Interviewer: The target is a bacterial phage-related protein: MFIELPRPLYWEGSSKKDFQAFPLAVQKHLGMCLFIVQSGRRPAASKPWHGLGSGVFELVDDHRGNTFRAVYLVRIGNGVHVLHAFQKKSKSGISTPRPDIALITRRLKQVQARYGPHKRQS

The starting nanobody is: QLQLVESGGGLVQAGGSLRLSCTASGSVSSMGWFRQGPGKEREFVASITLDFGITYYVDSVKGRFTISRDNAKNTLYLQMNSLKSEDTAVYYCAAKGAKYGDEAQHWGKGTRVTVSS

Predicted complex (target, then binder):
Amino acid sequence: MFIELPRPLYWEGSSKKDFQAFPLAVQKHLGMCLFIVQSGRRPAASKPWHGLGSGVFELVDDHRGNTFRAVYLVRIGNGVHVLHAFQKKSKSGISTPRPDIALITRRLKQVQARYGPHKRQS
Amino acid sequence: QLQLVESGGGLVQAGGSLRLSCTASGSVSSMGWFRQGPGKEREFVASITLDFGITYYVDSVKGRFTISRDNAKNTLYLQMNSLKSEDTAVYYCAAKGAKYGDEAQHWGKGTRVTVSS
Repeated sequence: MFIELPRPLYWEGSSKKDFQAFPLAVQKHLGMCLFIVQSGRRPAASKPWHGLGSGVFELVDDHRGNTFRAVYLVRIGNGVHVLHAFQKKSKSGISTPRPDIALITRRLKQVQARYGPHKRQS
Repeated sequence: QLQLVESGGGLVQAGGSLRLSCTASGSVSSMGWFRQGPGKEREFVASITLDFGITYYVDSVKGRFTISRDNAKNTLYLQMNSLKSEDTAVYYCAAKGAKYGDEAQHWGKGTRVTVSS
């Protein structure tokens, strides 16, 4: 039995608007996954995001031949930060496009800059 | 700081209904209800998230209690039906704030619910 409510969910830049452009079925699935993350757990759809340190993950949903992704951060502060939400079409190859990587990296640095020293995730 | 004010508690017969309200003074990211019965520790009852409206209930209240929000009034509700004597408790509203950096859980003062047999 938990004594705490789900952690705050913070949307970086345009990430909420980008997420809301996903098909409704994808929004429902990934929204439930984000709720699980807010509750301090790791959903089955979650995979580590390599190269940006611990605490960065992606949620993945394959829907009608397209891959939808939401990248989130849990290592800074007490909240869950959605860094980027984007679609990868079935023809795009297997790697994440470089502009999406650059945006994720930039928004992670923005979150880091907003938190002062001694703000550690519990 | 974020303030939470509960209302709606009272005395009700078993099988009856009550609706609790909780108004928040500022932006919230999640809200919920906890309760503390006589001689017991405070326990979770129900929660709702604002972004997706996802509700979660402790097993003992599922099907009897409904959590909801009125976003325009910034008010959380708990509709309690088919009340049992075991539901007797002080009910506390809790919230996580929505402001960046406000990461604490905030509590109301509580509202007493007594279910008589």

Designer: Every structure and binding effect here is computed, and none is measured.

Interviewer: Numbering sequentially along each chain, take A98T/E103P in the binder's CDR3 loop. Ala98 grazes target Tyr10, while Glu103 rests against target Gly77 and Asn78 and hydrogen-bonds to the Asn78 backbone and Tyr115. Can this variant out-bind our template, the starting design?

Designer: No, a tie is predicted, so the template stays. Thr98 still grazes target Tyr10, and Pro103 hardly reaches Asn78. The glutamate's bonds may add little, though the paired replacements could mask each other.

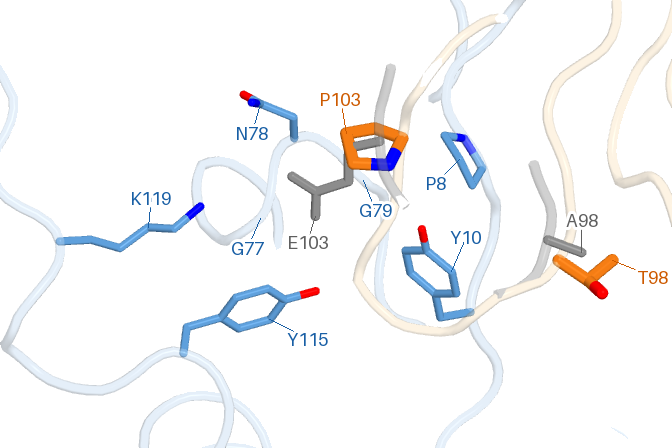
A98T/E103P near target Tyr10, Gly77, Asn78 and Tyr115, with old side chains gray, new ones orange and target residues blue. In every panel, a dashed line is a polar contact in that particular model; the text follows the consensus of the predictions, so the two can differ.

Interviewer: Binder Tyr100, also in CDR3, lies against target Tyr10, His81, Arg114 and Tyr115, hydrogen-bonding to Glu12, His81 and Arg114. Does Y100R disrupt association?

Designer: No, association is predicted to improve, and this becomes the template. Arg100 keeps contact with target Tyr10 and Arg114, hydrogen-bonds to the Trp11 backbone and forms a salt bridge with Glu12. That pairing probably outweighs repulsion from target Arg114. Binder Glu103 also gains contacts with target Pro8 and Tyr10.

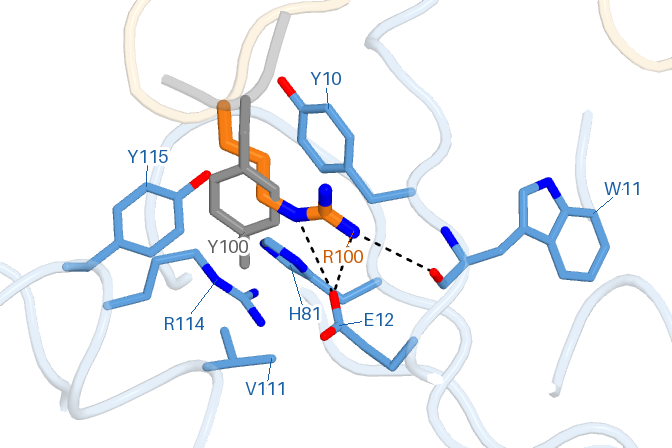
Y100R among target Tyr10, Trp11, Glu12 and Arg114.

Interviewer: In CDR1, Ser30 sits against target Pro6 and hydrogen-bonds to its backbone. The S30F variant and the template bind about equally: true or false?

Designer: False; predicted binding is far worse. No reliable pose emerges, so the new contacts are unknown. Phenylalanine lacks the bonding hydroxyl and may be too large here.

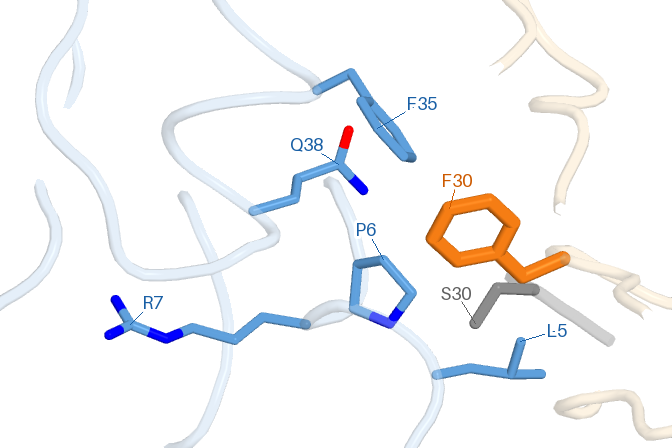
S30F near target Leu5, Pro6 and Phe35.

Interviewer: Binder Ala98 only brushes target Tyr10. Could A98W weaken the interaction?

Designer: Yes, it is expected to. Trp98 lies against target Tyr10 and bonds to it through its own backbone, but binder Lys99 and Arg100 lose hydrogen bonds to target Tyr10 and Trp11, respectively. Fitting the big ring may disturb the loop.

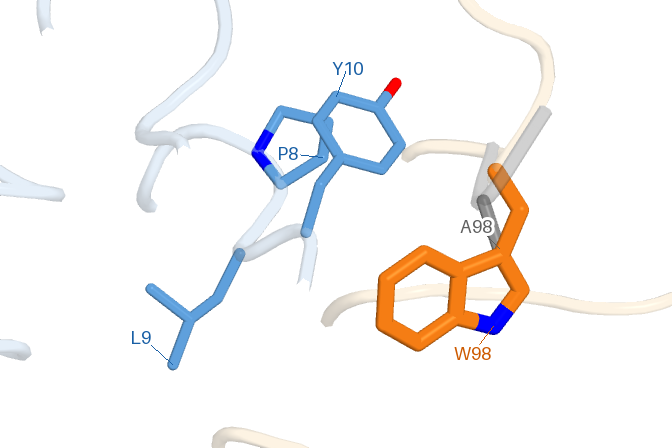
A98W beside target Pro8, Leu9 and Tyr10.

Interviewer: S30Y replaces the binder serine bonded to target Pro6. Can this variant out-bind the template?

Designer: No, it is predicted to fall far short. Tyr30 reaches target Leu5, Pro6, Phe35 and Gln38, but the backbone bond disappears, and binder Ser29, Thr49 and Asp51 lose contacts. The ring seems to wedge its neighbours away from the target.

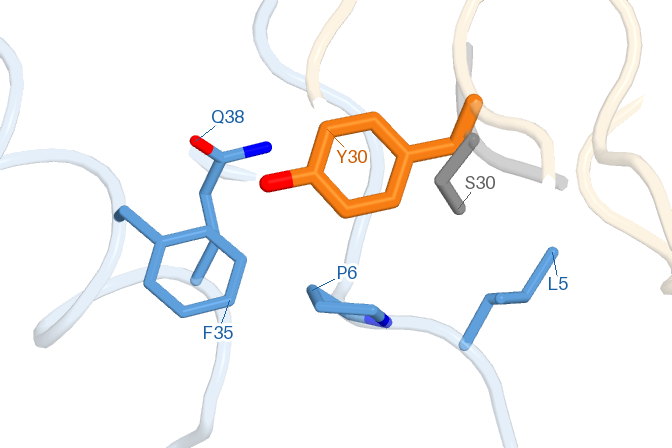
S30Y with target Leu5, Pro6, Phe35 and Gln38.

Interviewer: In CDR3, Lys96 forms a salt bridge with target Glu4 and touches Leu5 and Pro8. Does K96Y disrupt association?

Designer: No, modelled association is stronger, and the template takes on Tyr96. It gives up the salt bridge but lies along target Leu5, Pro6, Arg7 and Pro8. A broad ring probably suits this proline-rich loop better than a flexible, charged chain.

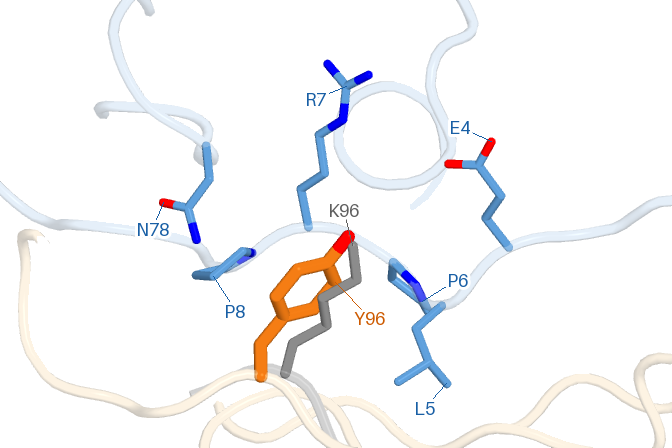
K96Y along the target stretch from Glu4 to Pro8.

Interviewer: Binder Met31, at the end of CDR1, scarcely meets target Leu5. The M31V variant binds about as well as the template: true or false?

Designer: True, as predicted, and methionine stays. Valine is just as marginal against target Leu5, so either hydrophobic residue appears to serve.

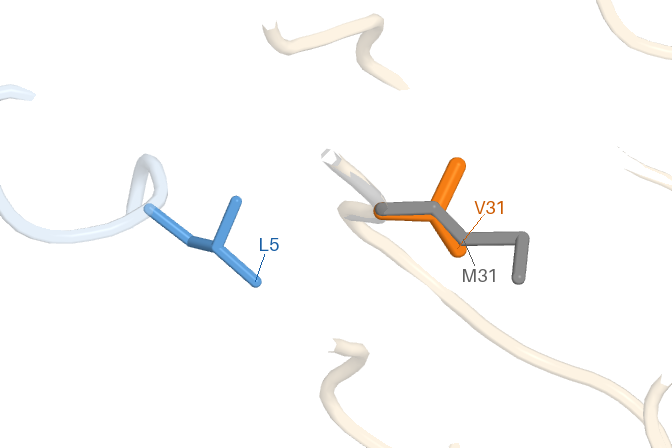
M31V near target Leu5.

Interviewer: Y96A removes the binder ring spanning target Leu5 through Pro8. Could that weaken the interaction?

Designer: Yes, the predicted loss is large. Ala96 only skims target Leu5 and Pro6, which supports the idea that this position needs enough side chain to cover the loop.

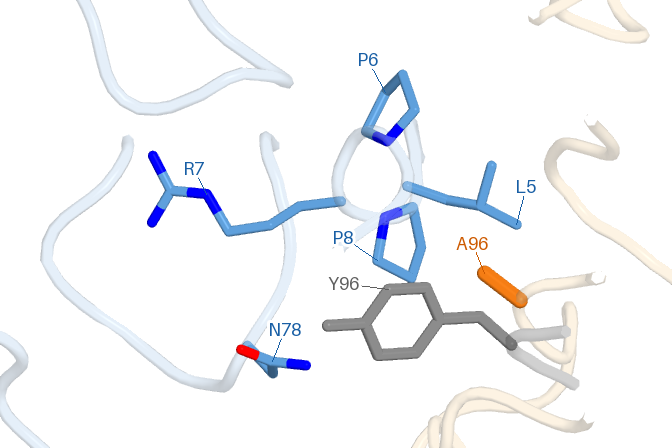
Y96A beside target Leu5, Pro6, Arg7 and Pro8.

Interviewer: Just past CDR2, Tyr56 contacts target Ile3 and Phe35, while CDR3's Gly101 grazes target Tyr115. Can Y56T/G101D out-bind the template?

Designer: Yes, it is predicted to, and both replacements are carried forward. Thr56 hardly reaches target Phe35, and Asp101 has no lasting target contact. Other contacts rearrange, with binder Phe34 meeting target Ile3 and binder Arg100 meeting target Tyr115 but losing its Trp11 bond. This doesn't clearly explain the gain, and neither replacement can be credited alone.

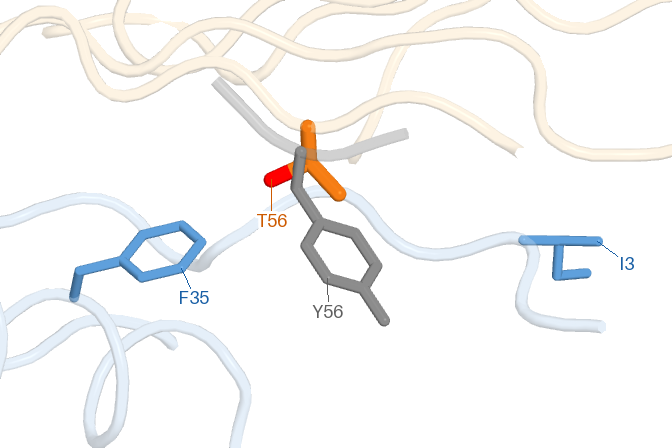
Y56T near target Ile3 and Phe35.

Interviewer: In CDR2, Thr49 nestles against target Pro6 and Phe35. Does T49Y disrupt association?

Designer: Yes, severely, in the prediction. Tyr49 touches target Phe35 and hydrogen-bonds to Gln38, but leaves Pro6, while binder Ser30 and Asp51 lose packing. The extra bulk probably costs more than the new bond returns.

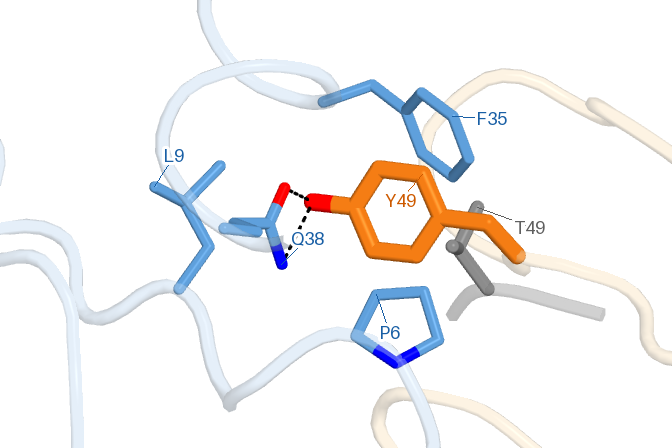
T49Y among target Pro6, Phe35 and Gln38.

Interviewer: Nearby, binder Asp51 touches target Leu9 and Trp11, hydrogen-bonds to Trp11 and forms a salt bridge with Lys16. D51V leaves binding about the same: true or false?

Designer: False; computed binding is worse. Val51 touches target Lys16 but can neither pair with its charge nor accept a side-chain hydrogen bond, which likely accounts for the loss.

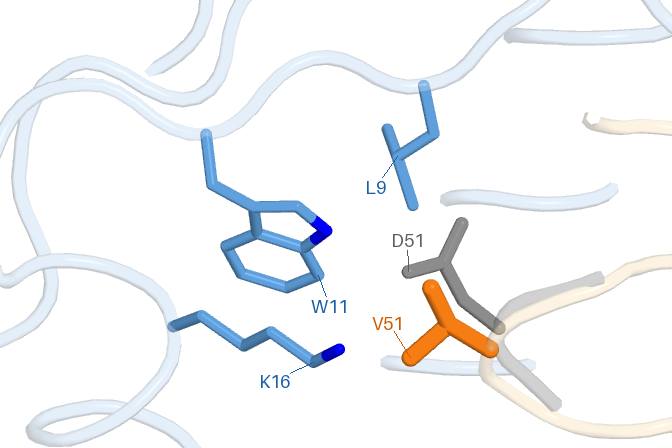
D51V with target Leu9, Trp11 and Lys16.

Interviewer: Ser47, where CDR2 begins, has only faint contact with target Leu5 and Pro6. Could S47G weaken the interaction?

Designer: Yes, weakening is predicted. Gly47 grazes only target Leu5, and binder Phe34 and Gln105 lose contacts with target Ile3. Glycine may loosen the supporting strand, since the direct contacts explain little.

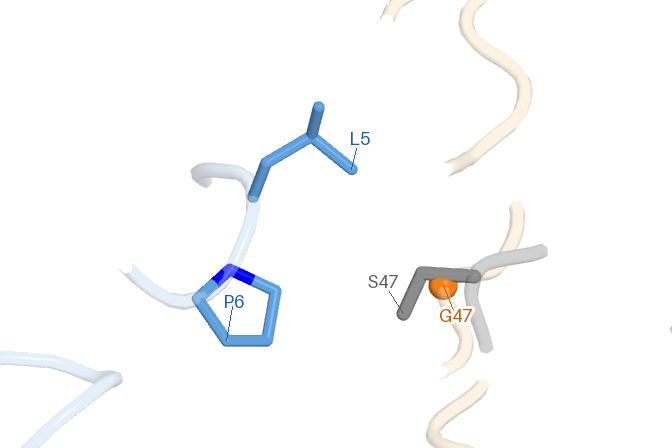
S47G near target Leu5 and Pro6.

Interviewer: Consider R100Y/E103L. Binder Arg100 pairs with target Glu12 and touches Tyr10, Arg114 and Tyr115, while binder Glu103 engages target Gly77, Asn78 and Tyr115. Can this variant out-bind the template?

Designer: No, its predicted binding falls far short. The binder shifts, leaving Tyr100 just brushing target Leu24 and Leu103 brushing target Leu9. Losing both sets of polar contacts may unmoor CDR3, though the two effects can't be separated here.

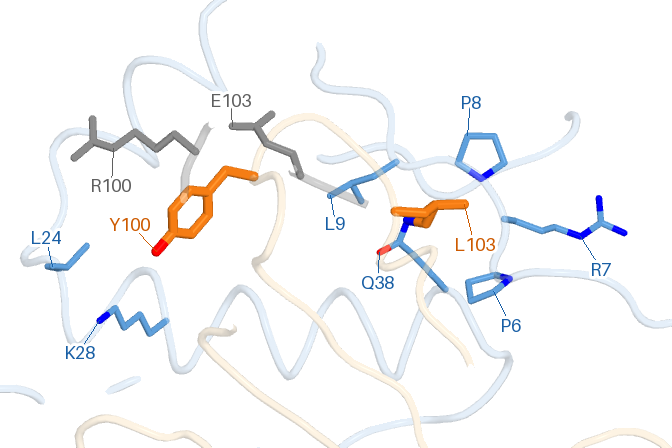
R100Y/E103L with the old binder laid onto the new pose, near target Pro8, Leu9 and Leu24.

Interviewer: Binder Thr49 contacts target Pro6 and Phe35, and CDR3's Gly97 skims target Pro8. Does T49I/G97V disrupt association?

Designer: Yes, modelled association is weaker. Ile49 keeps both partners and Val97 grazes target Pro8 and Tyr10, but binder Ser30 loses its packing against target Pro6. Added bulk at either position, or a stiffer loop, could be responsible.

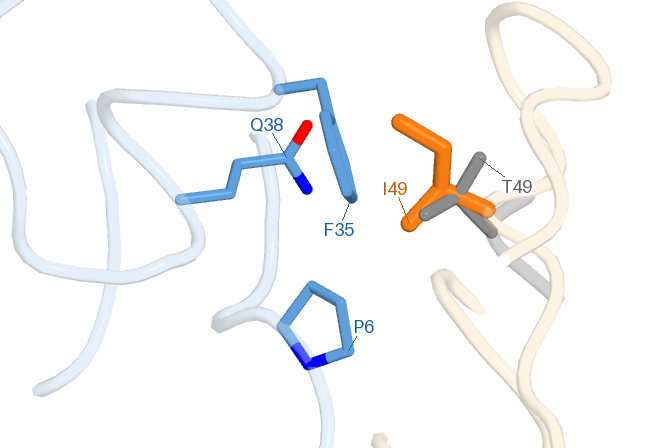
T49I beside target Pro6, Phe35 and Gln38.

Interviewer: S30L puts an aliphatic side chain where the binder's serine bonds to target Pro6. Variant and template bind about equally: true or false?

Designer: False; the variant is predicted to bind far worse. Leu30 touches target Leu5 and Pro6 without the hydrogen bond, and binder Ser29, Thr49 and Tyr96 lose contacts with the target's prolines. As with the aromatics, crowding and the missing bond are plausible causes.

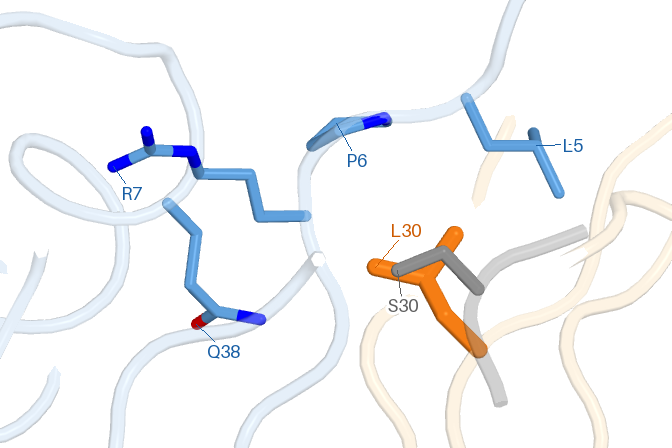
S30L near target Leu5, Pro6 and Arg7.

Interviewer: Binder Met31 hardly meets target Leu5, whereas CDR2's Phe52 sits among target Leu9, Trp11, Phe19, Gly31 and Leu34. Could M31G/F52M weaken the interaction?

Designer: Yes, that is the expected result. Gly31 in the binder remains marginal, Met52 misses target Leu9 and Leu34, and binder Asp51 loses packing. Methionine may fill this hydrophobic pocket less well, but the glycine could also unsettle the nanobody.

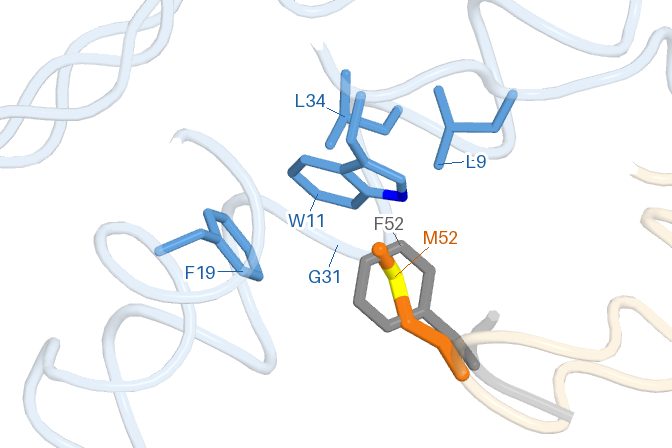
F52M among target Leu9, Trp11, Phe19, Gly31 and Leu34.

Interviewer: E103D shortens the binder glutamate that touches target Gly77 and hydrogen-bonds to Asn78 and Tyr115. Can it out-bind the template?

Designer: No, they tie in the prediction, so glutamate stays. Asp103 keeps the bonds to target Asn78 but loses Gly77 and Tyr115, while binder Lys99 gains a backbone bond to target Tyr10. The longer reach seems dispensable.

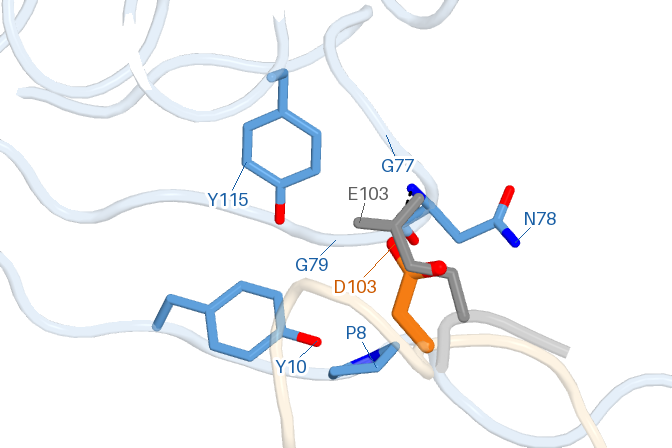
E103D near target Gly77, Asn78 and Tyr115.

Interviewer: CDR1's Ser29 rests on target Pro8, and Ala94, at the base of CDR3, on target Leu5. Does S29I/A94Y disrupt association?

Designer: Yes, the predicted disruption is large, with no dependable pose from which to read contacts. Both replacements enlarge small residues facing the target, so either could cause crowding.

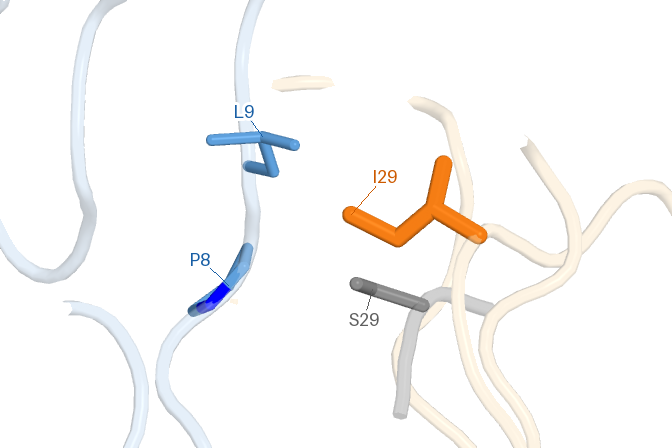
S29I beside target Pro8 and Leu9.

Interviewer: Which design comes out best overall?

Designer: The Y56T/K96Y/Y100R/G101D variant, with a confidently modelled interface and far better predicted binding than the start: QLQLVESGGGLVQAGGSLRLSCTASGSVSSMGWFRQGPGKEREFVASITLDFGITTYVDSVKGRFTISRDNAKNTLYLQMNSLKSEDTAVYYCAAYGAKRDDEAQHWGKGTRVTVSS

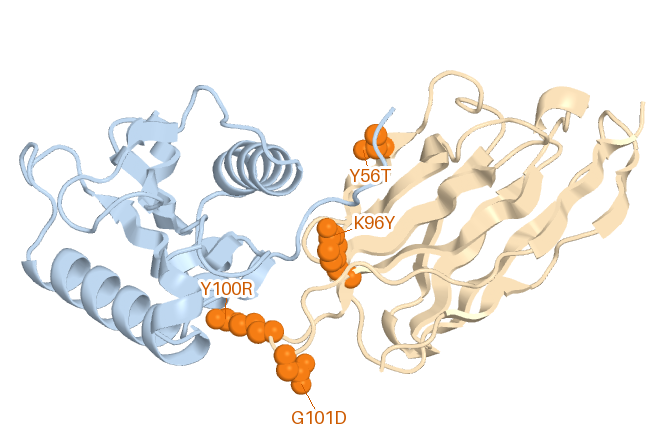
The whole final complex, with the target pale blue, the binder pale orange and the side chains of Y56T/K96Y/Y100R/G101D as orange spheres.

Interviewer: What does this target want from a binder?

Designer: The predictions favor a broad ring at binder position 96, covering target Leu5 through Pro8, and complementary charges: binder Arg100 for target Glu12 and binder Asp51 for target Lys16. They also favor Thr56 and Asp101 as a pair. Keeping binder Phe52 in the hydrophobic pocket looks sensible, though that rests on a double replacement.

Around target Pro6, they favor the binder's small polar residues Ser30, Ser47 and Thr49. Binder position 31 tolerates valine, and 103 tolerates aspartate. They argue against bulk at 30, 49 and 98, glycine at 47, alanine at 96, and removing the charges at 100 and 103 together. A larger side chain seems to help where there is surface to cover, and to hurt where it displaces its neighbours' contacts.